# Reading the interface of a minibinder for a bacterial sulfurtransferase

The target is a bacterial rhodanese-related sulfurtransferase: MSELRKAVDQFWSDLKDGRNNIISCEQLNQAIENNYPLYLLDIRKPEDYAEKHIDGAINVPWVEVGDYLDDFPKDEKIIVICYTGQTAGQTVALLRLLGFDACSLKGGMSCEQAFLPLKASCAS

The starting minibinder has 90 residues: GPRAGDVSPEERRRIRRLLREPDLARLRRIMREVIRVMSEALGEPESDLQPYAPAILAIFRGEEFTYIFSDRQENLFNLHAYLVFKAALQ

Folding the sequences together gives this model.
Amino acid sequence: MSELRKAVDQFWSDLKDGRNNIISCEQLNQAIENNYPLYLLDIRKPEDYAEKHIDGAINVPWVEVGDYLDDFPKDEKIIVICYTGQTAGQTVALLRLLGFDACSLKGGMSCEQAFLPLKASCAS
Amino acid sequence: GPRAGDVSPEERRRIRRLLREPDLARLRRIMREVIRVMSEALGEPESDLQPYAPAILAIFRGEEFTYIFSDRQENLFNLHAYLVFKAALQ
Repeated sequence: MSELRKAVDQFWSDLKDGRNNIISCEQLNQAIENNYPLYLLDIRKPEDYAEKHIDGAINVPWVEVGDYLDDFPKDEKIIVICYTGQTAGQTVALLRLLGFDACSLKGGMSCEQAFLPLKASCAS
Repeated sequence: GPRAGDVSPEERRRIRRLLREPDLARLRRIMREVIRVMSEALGEPESDLQPYAPAILAIFRGEEFTYIFSDRQENLFNLHAYLVFKAALQ
């Protein structure tokens, strides 16, 4: 109980300081254009990843994330990608609890601006 | 805080079990308690927080879901998920 209260207080303090868990399509596009080092983690089903994904993204379906924790970078920002961006938030929550620097992509695979320069290139 | 992803073998086993074989009855109990704690800490009515539990349960079932929330609602949803994981992995 008091541990949960402390977590609420810390989360809200981080948010007030501008440390939120969500990156916009424009922010992702700018980071890629500027060659900022990012780990793009696509948590969708393998068949959806195979059909279309952001160039350079690695597919680890949600149920397998626990099996691949050692493969995730500890010193690089992880961008979690799902279908519409909102379900990625649970993966980000887990990864941040474990100490990874993770954010979710707002809009997920429906993010048109992130796709145009990334050769993921299918219209959302 | 910036923890560098240093996950013990015991934590990894708990995470793998949680993601692959979730105890949904236990998770529902945790979600209810987390909603109560969030309501108390944030001054939000529990009724405003209840919609986040089905969304989290869907991902534990390996299901897609879609919802549209404001940026504030997304932050509260993410906080709820964070607290649920924190409790579930202890």

The site is largely helical. The binder's helix 4 lies across a mostly nonpolar surface that includes target V8, F11, A93 and L97. Helix 1 reaches target L98 and the acidic D67, helix 2 meets target L4, V8 and W12, and helix 3 rests against target W62.

All structures and outcomes here are computed predictions, and none is an experimental measurement. Each trial alters the incumbent, the best design so far. Residues belong to the binder unless marked as the target's.

## Helix 4 and its surroundings

What happens with V34E/Y82N, in helices 2 and 4? The variant is a far poorer predicted binder, with no reliable bound structure. V34 only grazes target L4, whereas Y82 lies against target A93 and L97. Losing that aromatic cover is a plausible cause, though the new charge in helix 2 may contribute.

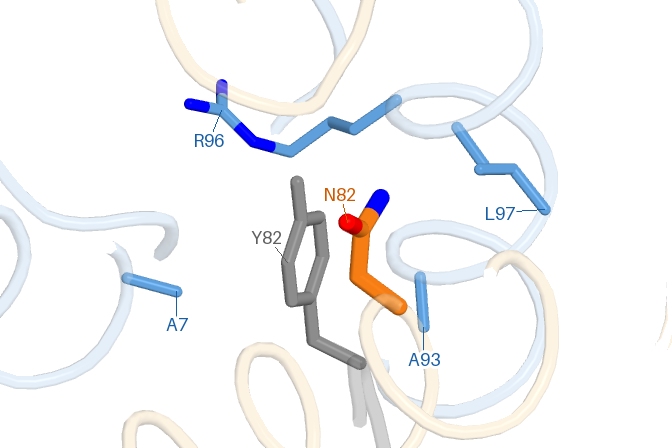
Y82N near target A93 and L97, with the old side chain gray, the new one orange and target residues blue. Dashes in these pictures mark polar contacts in a single prediction; only those that persist from model to model count as bonds in the text.

Does R20K in helix 1 matter? It is predicted to be harmless. Lysine keeps the salt bridge to target D67 but gives up arginine's packing against target V63 and E64, which suggests that this packing is dispensable.

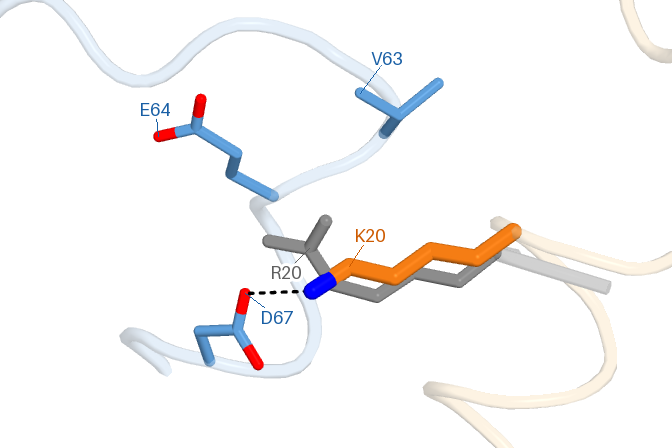
R20K beside target V63, E64 and D67.

How does A4M/G5F fare in the N-terminal loop? Predicted binding is about the same. Position 4 stays at the fringe, while F5 exchanges glycine's backbone hydrogen bond to target L98 for packing against target L98 and G99. K86 also reaches target E3. The gains and the loss may cancel.

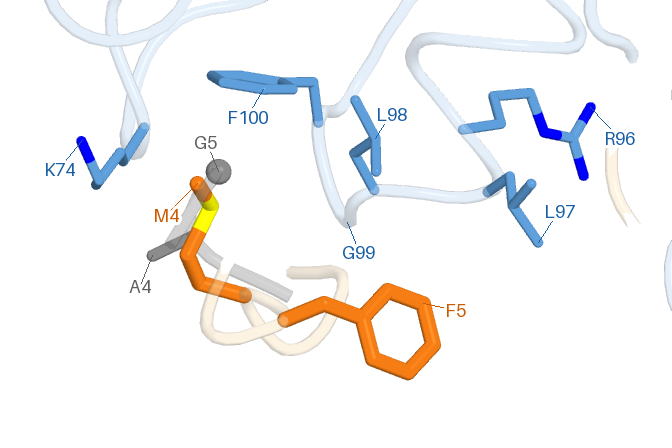
A4M/G5F near target K74, L98 and G99, with the old binder laid onto the new pose.

What about I68F/K86R, in helix 4 and the loop before it? The pair is predicted to be neutral. Either residue at 68 merely brushes target Q86. Arginine, long and positive like lysine, retains the packing against target A7 and L97.

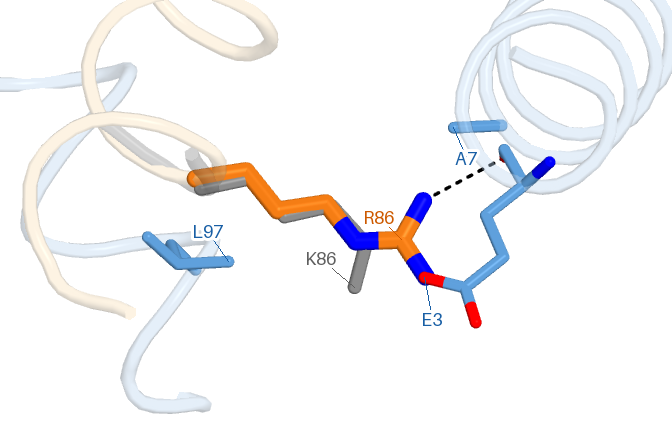
K86R among target E3, A7 and L97.

What does Y67Q do in that loop? It leaves predicted binding essentially unchanged. The ring's packing against target Q86 disappears, but the hydrogen bond to that residue survives because it uses the binder's backbone.

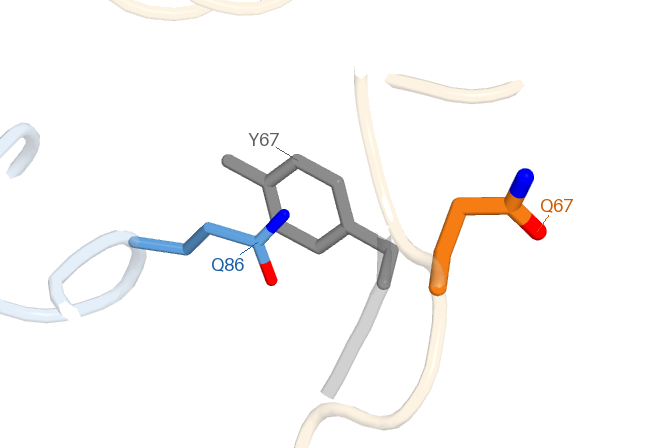
Y67Q next to target Q86.

How does helix 2 respond to E40P? This substitution is predicted to be harmless. Neither residue makes a lasting contact with the target. Proline often disturbs helices, but no cost shows here.

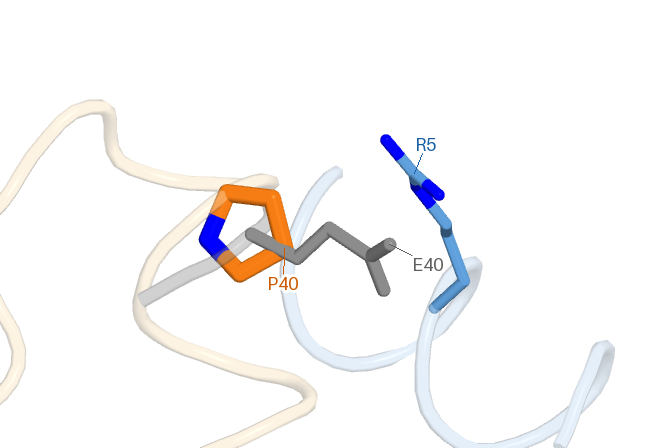
E40P with target R5.

## Around the target's N-terminal helix

What comes of R3L/L79W, in the first loop and helix 4? The result is a poorer predicted binder. Position 3 remains peripheral. L79 sits against target V8 and F11, and tryptophan keeps only the latter. Elsewhere, N75 gains a hydrogen bond to the backbone of target N21 and Y82 meets target R96, while R16 leaves target G66. The bulky ring may shift the fit, although its effect is not isolated.

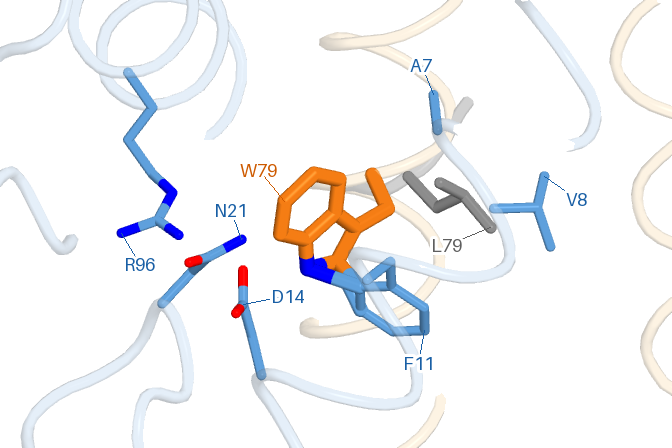
L79W near target V8, F11 and N21.

And L42V/L89W, in helices 2 and 4? Together they are predicted to be harmful. The shorter V42 keeps target W12 but loses target V8, while W89 presses against target L94, L97 and L98, a patch that leucine hardly reaches. Either the lost packing or crowding at 89 could be responsible.

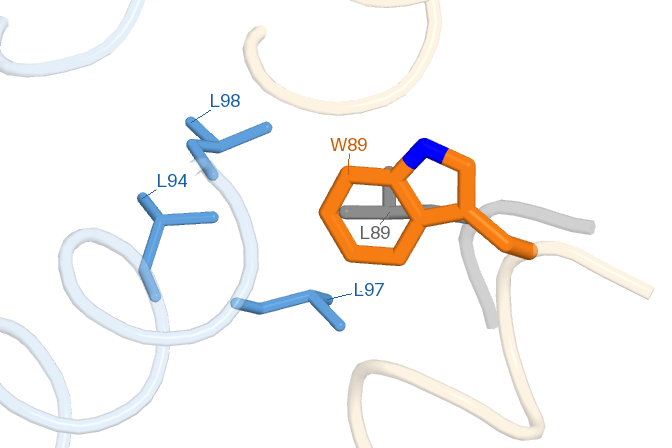
L89W beside target L94, L97 and L98.

Does N75E in helix 4 change things? Predicted binding stays about level. The side chain moves from target L15 to target W12, which R72 and L79 now also touch. E64 gains a salt bridge to target K45, and L42 loses target V8. This reshuffling brings no clear net benefit.

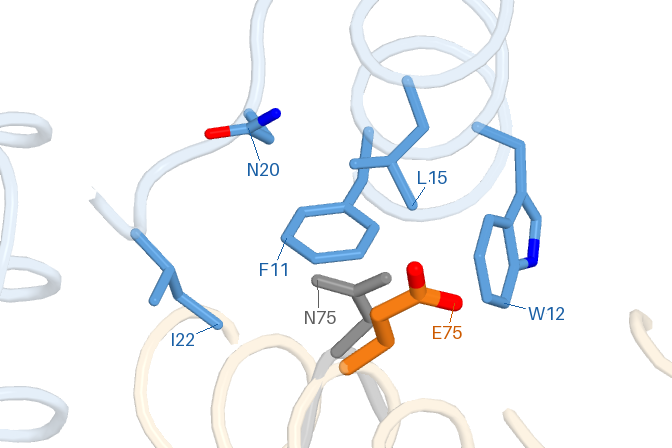
N75E near target W12 and L15.

What is the effect of V37Y in helix 2? It is predicted to be neutral. Tyrosine keeps target L4, adds target R5 and V8, and hydrogen-bonds to that arginine's backbone. However, A41 loses target R5 and L42 loses target V8, so the ring may simply take over its neighbors' work.

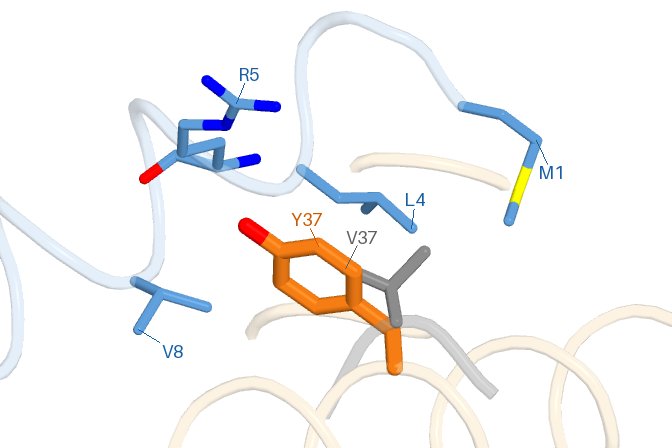
V37Y alongside target L4, R5 and V8.

## Along helix 4

How does V7I/N78Q, in the first loop and helix 4, compare with the starting design? It is a far better predicted binder and becomes the incumbent. I7 extends valine's contact with target L98 to target L69 and F100. Where N78 only skims the surface, glutamine, one methylene longer, nestles against target G89 and V92 and hydrogen-bonds to target S104. Extra reach may help at both positions, and the trial cannot divide the credit.

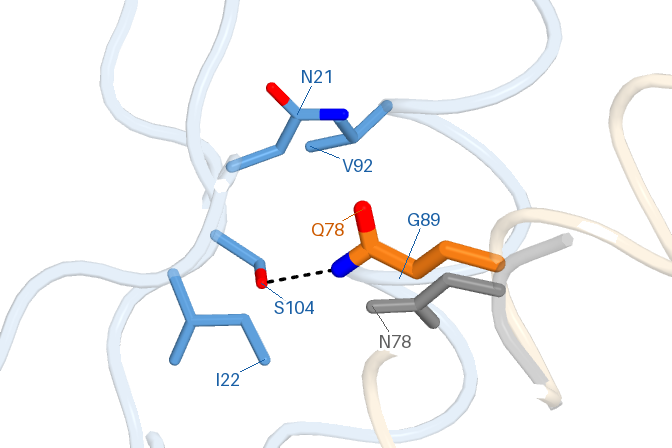
N78Q among target G89, V92 and S104.

What does adding A87L, near the end of helix 4, do? It is predicted to be helpful and is carried forward with V7I/N78Q. Alanine has no consistent partner, whereas leucine reaches target L4. That hydrophobic contact seems to outweigh the loss of the salt bridge between E74 and target K106.

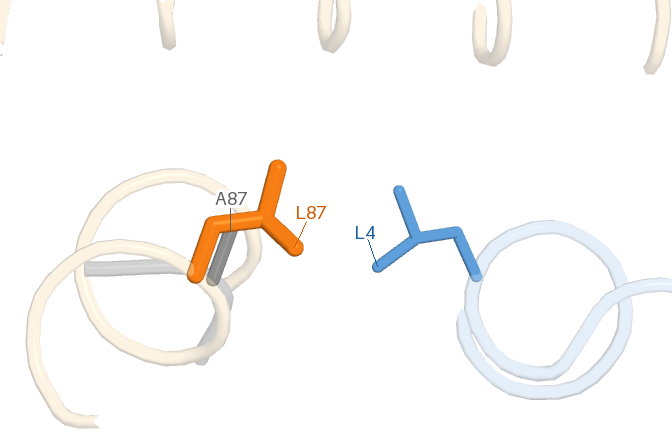
A87L next to target L4.

Where does F65T/Q78D, in helix 4 and the preceding loop, stand against this incumbent? It is a poorer predicted binder. T65 replaces packing against target Q86 with hydrogen bonds to target T84 and Q86. The short, charged D78 loses the incumbent's hydrogen bonds to target N21 and S104 and its packing against target G89 and V92. F77 also slips off target G89. The losses at 78 look the likelier cause, but both substitutions could matter.

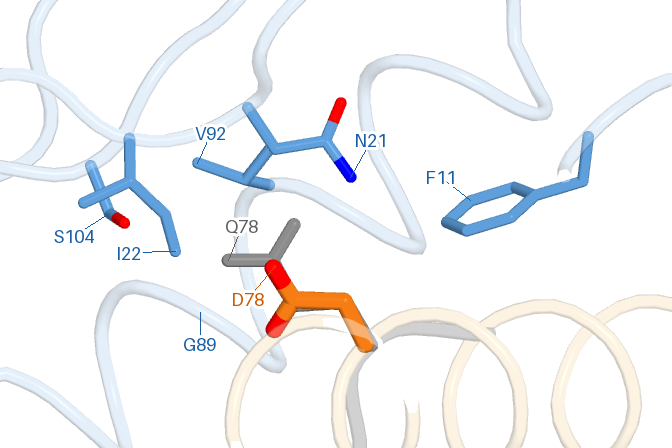
Q78D near target N21, G89, V92 and S104.

What follows from F85Q in helix 4? It is predicted to be very harmful, and the binder can no longer be placed with confidence. F85 contacts target W62, Q90, A93 and L94, bridging separate helices. A flexible, polar amide probably cannot replace the ring in this largely hydrophobic spot.

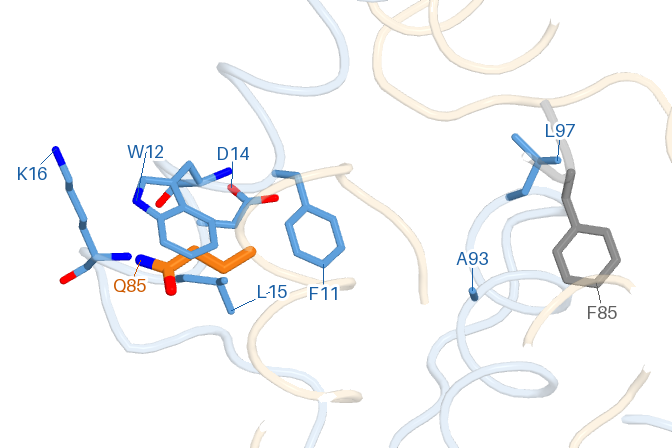
F85Q with the variant laid onto the earlier design's pose, showing target F11, W12, A93 and L97.

How about L79N/Q90R, in helix 4 and at the binder's C-terminus? This is a far poorer predicted binder, with no dependable model of the complex. The binder's Q90 scarcely meets target E3, while L79 covers target V8 and F11. Suspicion therefore falls on putting polar asparagine against that nonpolar patch, though it is not tested alone.

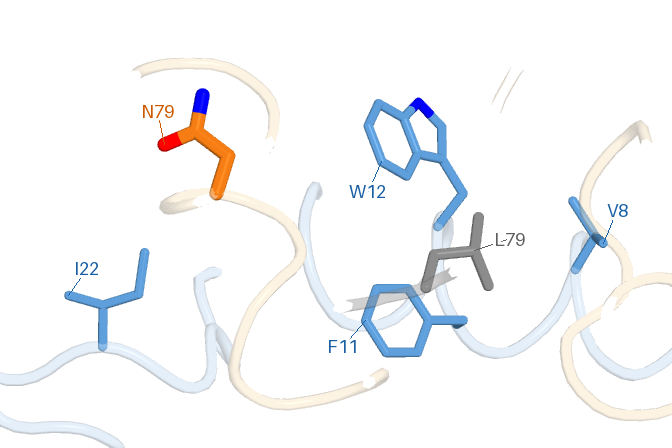
L79N with the variant laid onto the earlier design's pose, showing target V8, F11 and W12.

## The flanking helices and loop

What does I15W do in helix 1? The predicted effect is very harmful. Isoleucine rests on target L98, and tryptophan adds target V65, G66, L69, L94 and L95. Farther away, A55 gains a backbone hydrogen bond to target Q90, F77 loses target G89, and L83 moves from target V8 to target L4. The large ring may act as a wedge that unsettles helix 4.

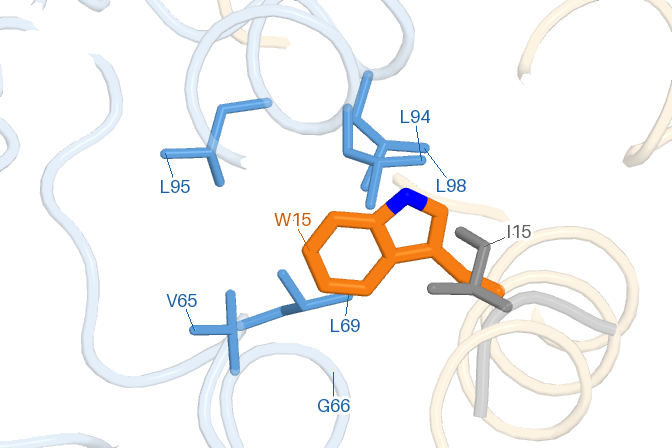
I15W among target V65, L69, L94 and L98.

Does Y67E/K86R move the prediction? The combination is predicted to be harmless. E67 preserves the backbone hydrogen bond to target Q86, as glutamine does. R86 keeps target A7 and L97 while letting go of target E3 and L4, apparently at little cost.

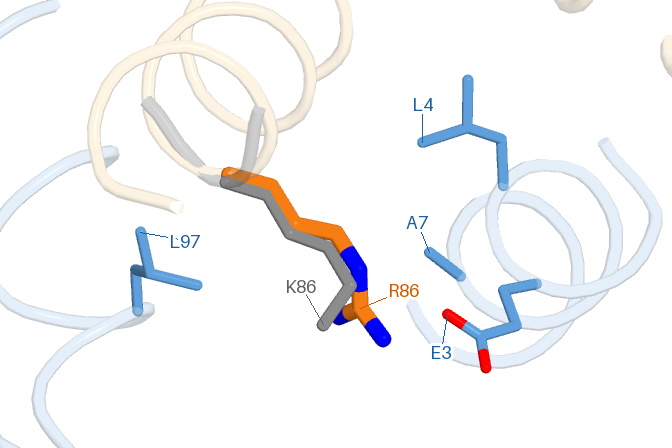
K86R with target E3, L4, A7 and L97.

What results from I15V/I59E, in helices 1 and 3? It is a comparable predicted binder. V15 touches target L69 as well as L98, while L19 gains target V65 and I7 loses target L98. E59 gives up target Q90 but still lies against target W62 and T87, perhaps through the nonpolar part of its side chain.

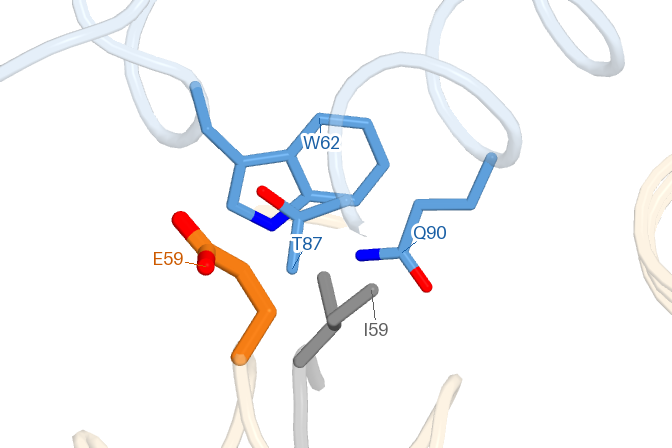
I59E beside target W62, T87 and Q90.

How does L42W fare in helix 2? It makes a poorer predicted binder. Both side chains contact target V8 and W12, and E64 gains a hydrogen bond to target Y83. The contacts do not explain the decline.

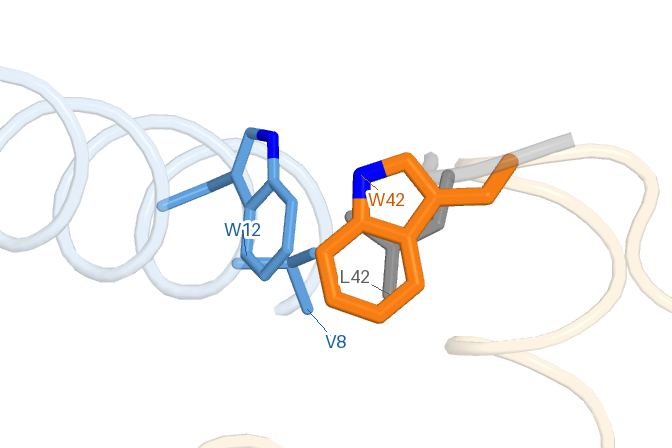
L42W against target V8 and W12.

## The whole interface

The best design overall carries V7I/N78Q/A87L and is a far better predicted binder than the start, with a confidently modelled interface.

Its sequence is: GPRAGDISPEERRRIRRLLREPDLARLRRIMREVIRVMSEALGEPESDLQPYAPAILAIFRGEEFTYIFSDRQENLFQLHAYLVFKLALQ

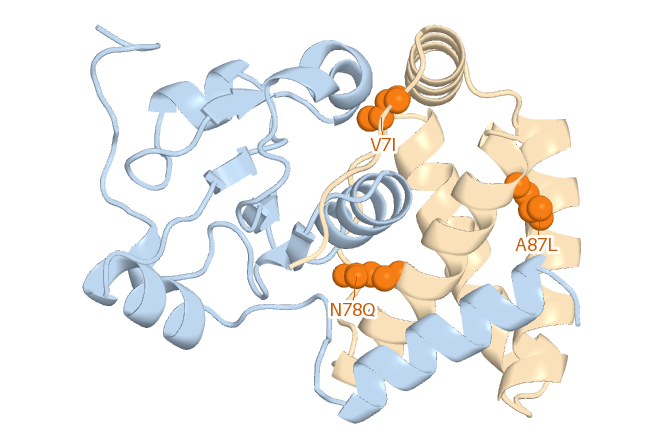
The final complex, with the target pale blue, the binder pale orange and the V7I/N78Q/A87L side chains as orange spheres.

The predictions favor a hydrophobic face on helix 4. The clearest case is aromatic F85, against target W62, A93 and L94. Paired substitutions also point to keeping an aromatic at 82 and leucine at 79, while leucine at 87 usefully extends the face to target L4. They further favor glutamine at 78, long enough to hydrogen-bond to target N21 and S104, together with isoleucine at 7 near target L98.

On the flanks, the predictions prefer modest aliphatic side chains: isoleucine or valine at 15, and leucine at 42. Either arginine or lysine serves at 20 and 86, and position 67, which bonds through its backbone, tolerates varied side chains. They argue against polar replacements in the hydrophobic face and against tryptophan at 15, 42 and possibly 79, even where a larger side chain touches more of the target.